Q: What surface of the target does the binder cover?

A: A largely helical face of a helix-turn-helix domain-containing protein from Rhodococcus, mixing small and hydrophobic side chains with charged ones. The binder is a nanobody. Every structure and binding outcome here is computed, not measured.

Q: These are the sequences, each numbered sequentially, with no antibody numbering scheme.

Target: MKRIGVINTQESVAKKAAELEAAKELVLGCPTISVPVGATLYGISPQAMYRHCAEGQVQAIRIGRRWRILSAPLREALQLVEDK

Starting nanobody: QVQLQESGGGLVQAGSSLRLACAATGSTSRIYAMGWYRQAPGKQRGMVAIIGTNGITNYADSVKGRFTISRDNAKNTVYLQMNSLKPEDTATYYCHAITITLSDGTFTTPDYWGQGTQVTVSS

Predicted starting complex, target first:
Amino acid sequence: MKRIGVINTQESVAKKAAELEAAKELVLGCPTISVPVGATLYGISPQAMYRHCAEGQVQAIRIGRRWRILSAPLREALQLVEDK
Amino acid sequence: QVQLQESGGGLVQAGSSLRLACAATGSTSRIYAMGWYRQAPGKQRGMVAIIGTNGITNYADSVKGRFTISRDNAKNTVYLQMNSLKPEDTATYYCHAITITLSDGTFTTPDYWGQGTQVTVSS
């Protein structure tokens, strides 16, 4: 596989890793999470995650104008567990 | 809120070395990247070196091979070892930190800047 070096994205790589760790902590610790957090966990854009929530492909509830993704079903779908 | 304090700047002769330090205090639990930027008079502030929590570093081409960034996660402190200094390295050096804030099942990534430390390299 040809590696395409993206030296200008080293800050972006560190940010994505930290965001993923934060997203895992949120889904484990909160009963609902935001669409951007769910998008981070799935590795997709927030726009795509919003669409999945609206189409019923991700278990979420609507509170006001915002979608809230249900954490427990997502933990099971992604096979996430707390380390002890 | 994170506060950044730089130290280690000064006046040195070309070819000399300096070591900058930046200590982060305050709500520092989720700093995920820190780095150094510099600004010479009449120029825009530019990246010098960045280090993330995953240990990946990035350097500006003009300093690669001469400067080394390192991080002490336990102290929330980053260091910039500057070797083979040139007059062109003369600038105000600013510490930069990017954090993650968690609230209500979401996160944001605010960033913070120090007040700067002067490095002057005479020929």

Each variant is compared with the template, the best design so far. Binder Y32, in CDR1, lies against target K15 and A18. What does Y32E do?

A: Predicted affinity is far lower, and no reliable binding pose emerges. Glutamate probably cannot replace the ring's broad contact with the helix.

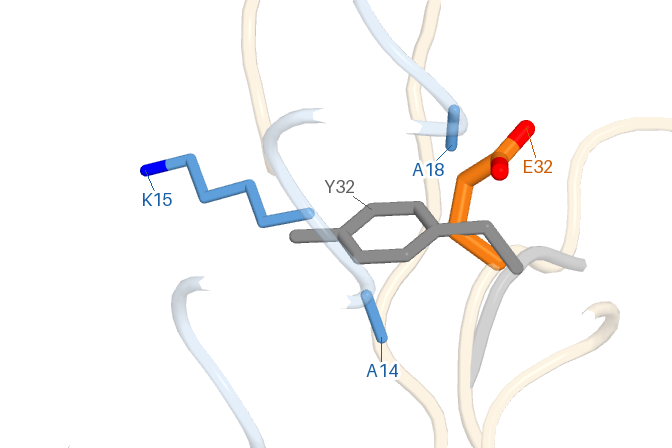
Y32E overlaid on the template's pose near target A14, K15 and A18, with the old side chain gray, the new orange and the target blue. Only one of the repeated predictions is pictured each time, with dashes for its possible hydrogen bonds; the description keeps to bonds found in a majority of the models.

Q: Binder T109, in CDR3, touches target K15. What about T109W?

A: The swap is predicted to be very harmful. The model cannot place the binder with confidence, perhaps because tryptophan is too bulky here.

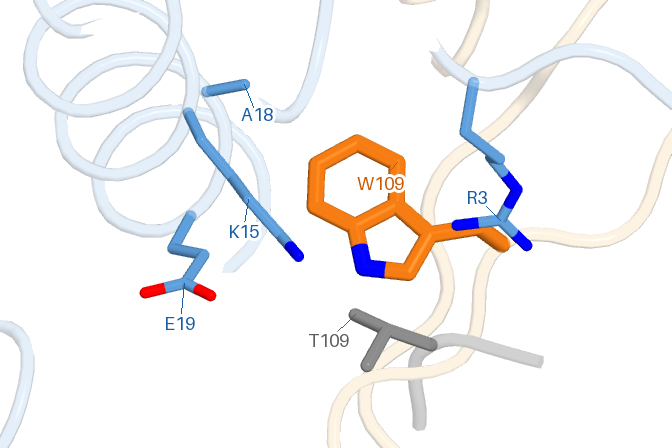
T109W with target K15, A18 and E19.

Q: And T109H at that K15 contact, together with I50V in CDR2, where the isoleucine grazes target E11?

A: The modelled interface improves, and this becomes the template. V50 still grazes E11, while H109 keeps K15 and hydrogen-bonds to target E19. Binder D104 trades a backbone hydrogen bond to target R68 for a salt bridge with R66. Histidine plausibly suits its charged neighbors, but neither swap is isolated.

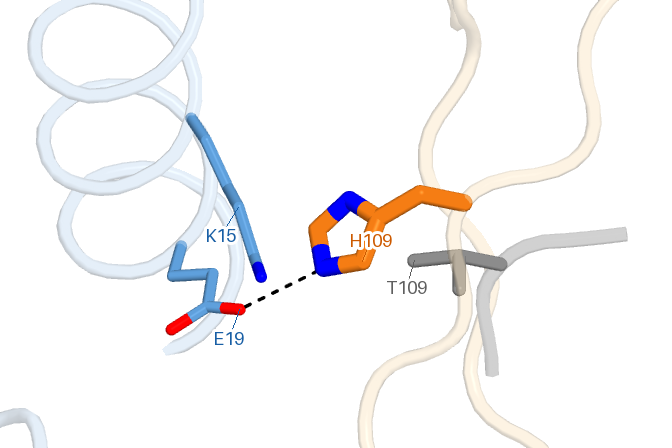
T109H with target K15 and E19.

Q: Binder G105, in CDR3, makes a backbone hydrogen bond to target S34. How does G105P fare?

A: It is far less likely to bind, by the model, and has no dependable pose. Proline restricts the backbone and lacks an amide hydrogen, either of which could disrupt this loop.

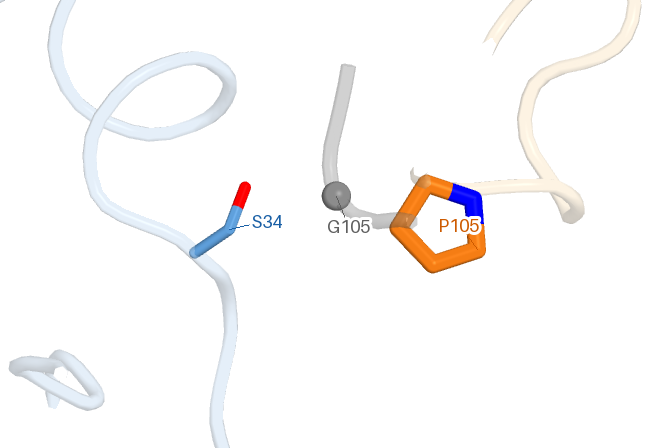
G105P overlaid on the template's pose beside target S34.

Q: What if G105L replaces that S34-bonded glycine?

A: Predicted affinity is lower. Leucine only brushes target P36, the binder shifts, and its F107 loses target V37 and T40. The loop seems to need glycine's compactness or flexibility.

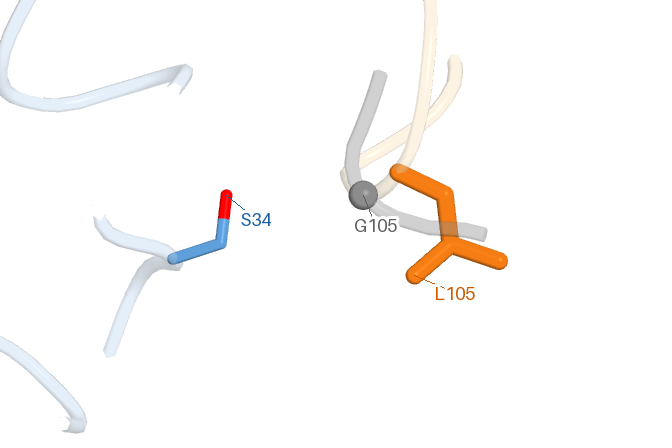
G105L beside target S34.

Q: In the template, binder Y32 covers target A14, K15 and A18, and N58 in CDR2 touches target Q10. What about Y32E with N58Y?

A: The pair is predicted to impair binding severely, leaving the pose uncertain. Y32E does as much alone, so little can be learned about N58Y.

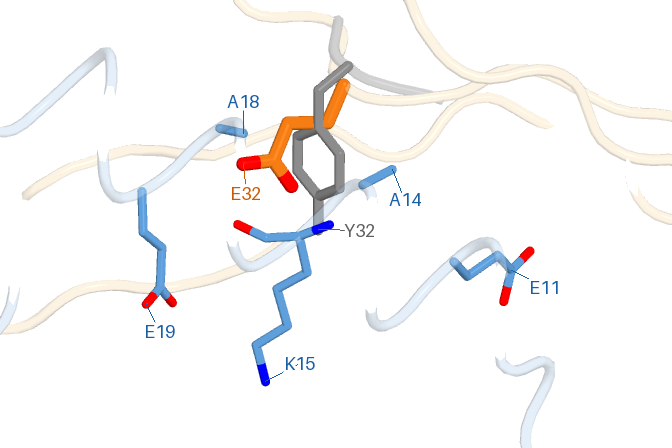
Y32E overlaid on the template's pose near target A14, K15 and A18.

Q: Y32F keeps a ring at that same patch. What happens?

A: The modelled interface deteriorates sharply. Phenylalanine touches the same residues, although binder H109 loses its packing against target E19. The tyrosine hydroxyl may matter, but the contacts do not explain so large a drop.

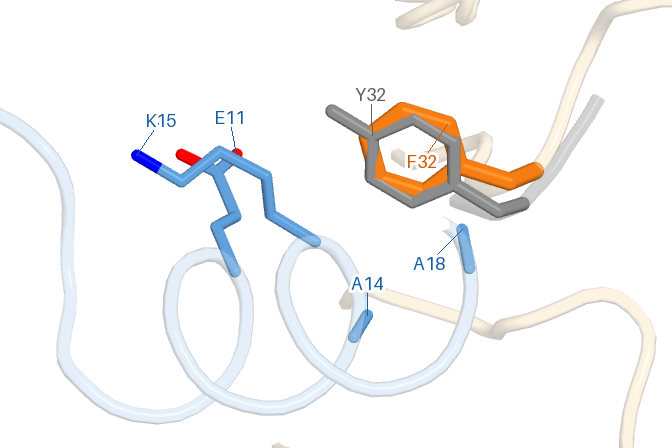
Y32F with target A14, K15 and A18.

Q: Binder L102, in CDR3, rests against target L26. What does L102E do?

A: It is predicted to be very harmful. Glutamate still reaches L26, while binder I100 loses target E19. A negative charge is probably unwelcome beside a leucine and near target E25.

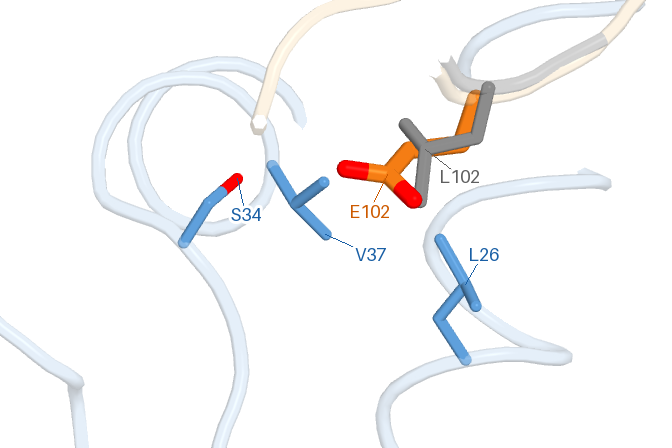
L102E with target L26, S34 and V37.

Q: How about N58G, which removes the binder side chain touching target Q10?

A: Predicted affinity is higher, and the swap joins the template. Glycine hardly meets Q10, so new contacts do not account for the gain. Less crowding or a freer backbone might.

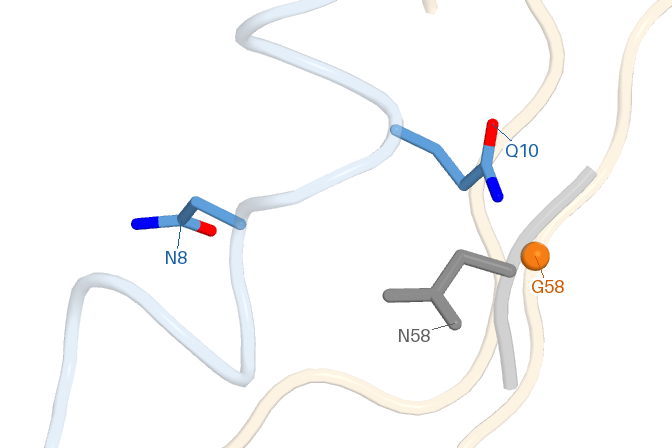
N58G with target N8 and Q10.

Q: Binder F107, in CDR3, nestles among target E19, A22, A23, L26, V37 and T40. What about F107Q?

A: By the model, binding becomes far less likely, with no trustworthy pose. This mostly nonpolar pocket presumably suits a hydrophobic ring better than a polar amide.

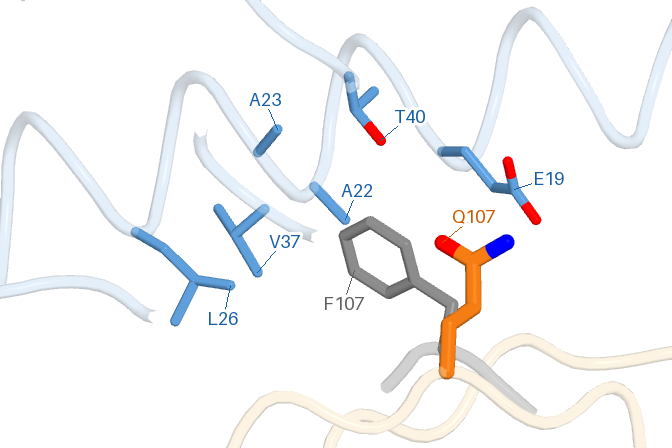
F107Q overlaid on the template's pose among target E19, A22, A23, L26, V37 and T40.

Q: Back at binder Y32, over target A14, K15 and A18, what does Y32L do?

A: It is predicted to impair binding greatly, and the binder's placement is uncertain. Hydrophobicity alone appears insufficient here.

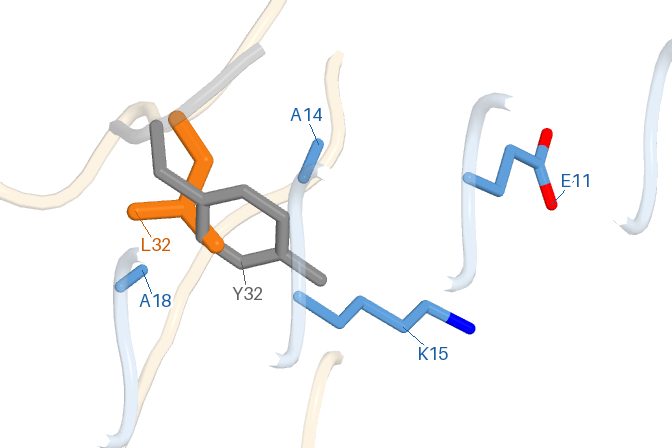
Y32L with target A14, K15 and A18.

Q: Binder I56 and G58, both in CDR2, lightly touch target Q10. What about I56V with G58R?

A: The modelled interface deteriorates badly. V56 sits against Q10, and R58 skims it and target I7. The binder shifts, and its framework loses the Y37 hydrogen bond to target E11 and the M47 contact with I7. Arginine's bulk may be responsible, though the swaps cannot be separated.

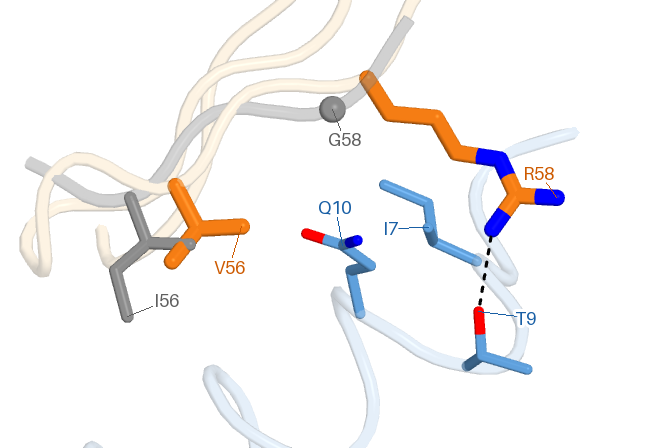
G58R and I56V with target I7, T9 and Q10.

Q: In CDR3, binder I98 touches target E11, and L102 touches target L26. What do I98V and L102K do together?

A: The pair is predicted to be harmless but no better, so the template stays. K102 lies along target A22 and L26 and forms a salt bridge with E25. V98 scarcely reaches E11, and the shifted pose loses those same framework contacts. Gains and losses may cancel.

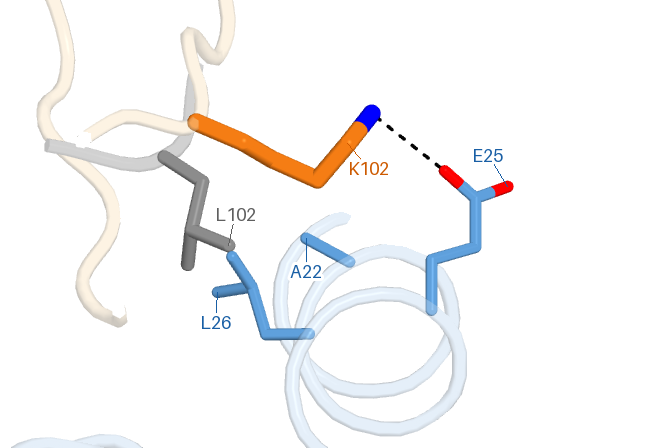
L102K with target A22, E25 and L26, the old binder overlaid on the new pose.

Q: What about Y32D with F107G, changing the binder's rings at the target's A14, K15 and A18 patch and in the pocket around A22 and L26?

A: Predicted affinity is much lower, and no convincing pose remains. Losing either ring could suffice, given the single swaps at these positions.

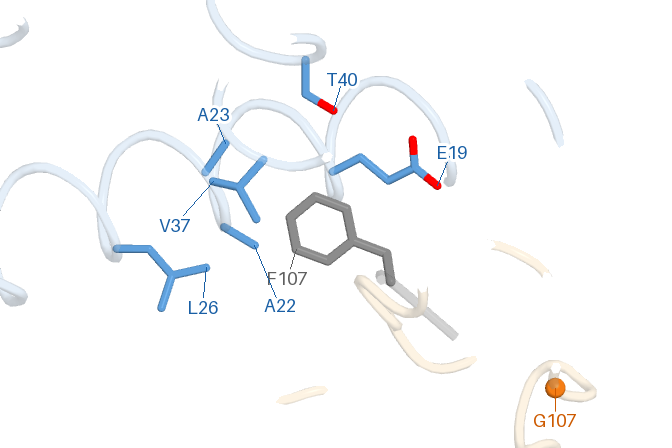
F107G overlaid on the template's pose among target E19, A22, A23, L26, V37 and T40.

Q: Binder T106, in CDR3, just grazes target P36. How does T106W fare?

A: It is predicted to be helpful and enters the template. Tryptophan lies against both P36 and P46 of the target. Proline rings pair well with aromatic faces, which likely explains the gain.

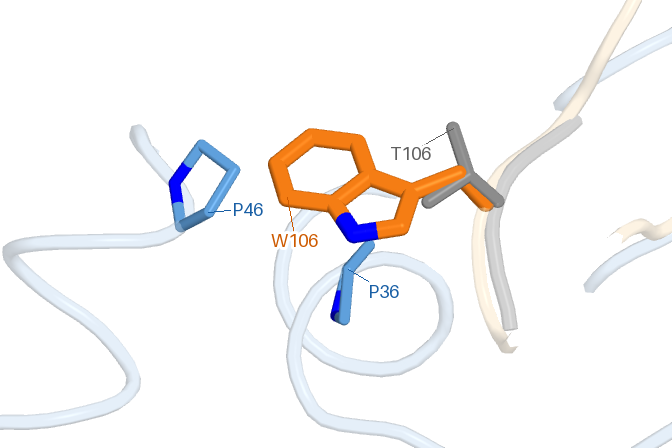
T106W with target P36 and P46.

Q: What does F107V do in the pocket that binder F107 fills, around target A22, L26 and V37?

A: The modelled interface deteriorates greatly. Valine reaches only A22, and the binder shifts, losing its D104 salt bridge to target R66 and its W106 contact with target P46. The pocket seems to demand size as well as hydrophobicity.

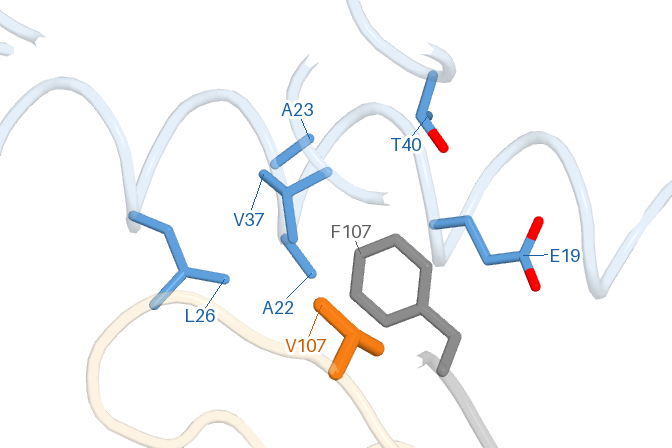
F107V among target E19, A22, A23, L26, V37 and T40.

Q: Binder H109 touches target K15 and hydrogen-bonds to E19. What about H109Y?

A: That variant is much less likely to bind, by the model. Tyrosine keeps those interactions, but binder F107 loses target A23, L26 and V37. The larger ring may lever F107 partly out of its pocket, consistent with the tryptophan result at 109.

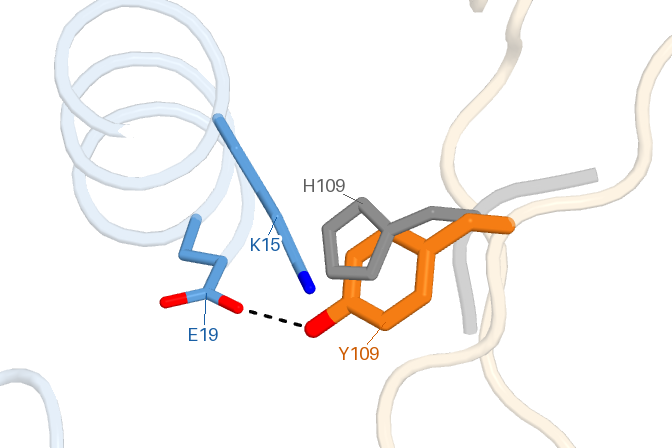
H109Y with target K15 and E19.

Q: Which design is best overall?

A: The one carrying I50V, T109H, N58G and T106W. Its predicted binding is far better than the starting nanobody's, and the model is confident of its interface.

Final nanobody: QVQLQESGGGLVQAGSSLRLACAATGSTSRIYAMGWYRQAPGKQRGMVAVIGTNGITGYADSVKGRFTISRDNAKNTVYLQMNSLKPEDTATYYCHAITITLSDGWFTHPDYWGQGTQVTVSS

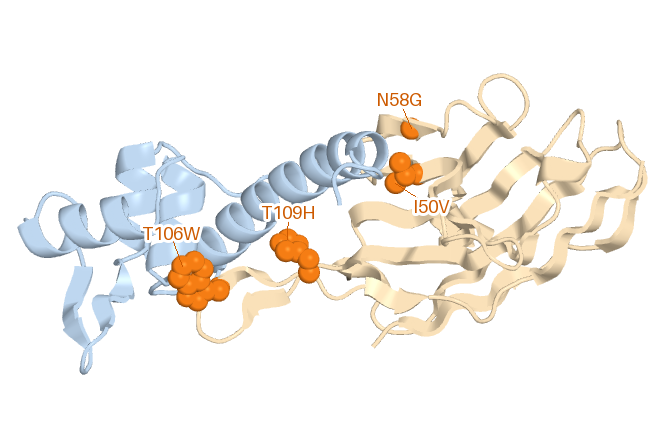
The whole final complex, with the target pale blue, the binder pale orange and the side chains that differ from the start as orange spheres.

Q: What does this target want from a binder?

A: The predictions favor a large hydrophobic ring at binder 107, filling the pocket around target A22, A23, L26 and V37, and tyrosine specifically at 32, over target A14, K15 and A18. They favor tryptophan at 106 against the target's prolines, glycine at 105 beside target S34, and glycine at 58. Histidine fits at 109, bonding to target E19, though its gain comes paired with I50V.

Leucine at binder 102 suits target L26, and lysine appears tolerable there alongside I98V. In the final model, binder D104 also pairs with target R66, and framework Y37 and M47 hold target E11 and I7.

The predictions argue against replacing Y32 or G105, putting a small or polar residue at 107, placing negative charge at 102, or using a ring larger than histidine at 109.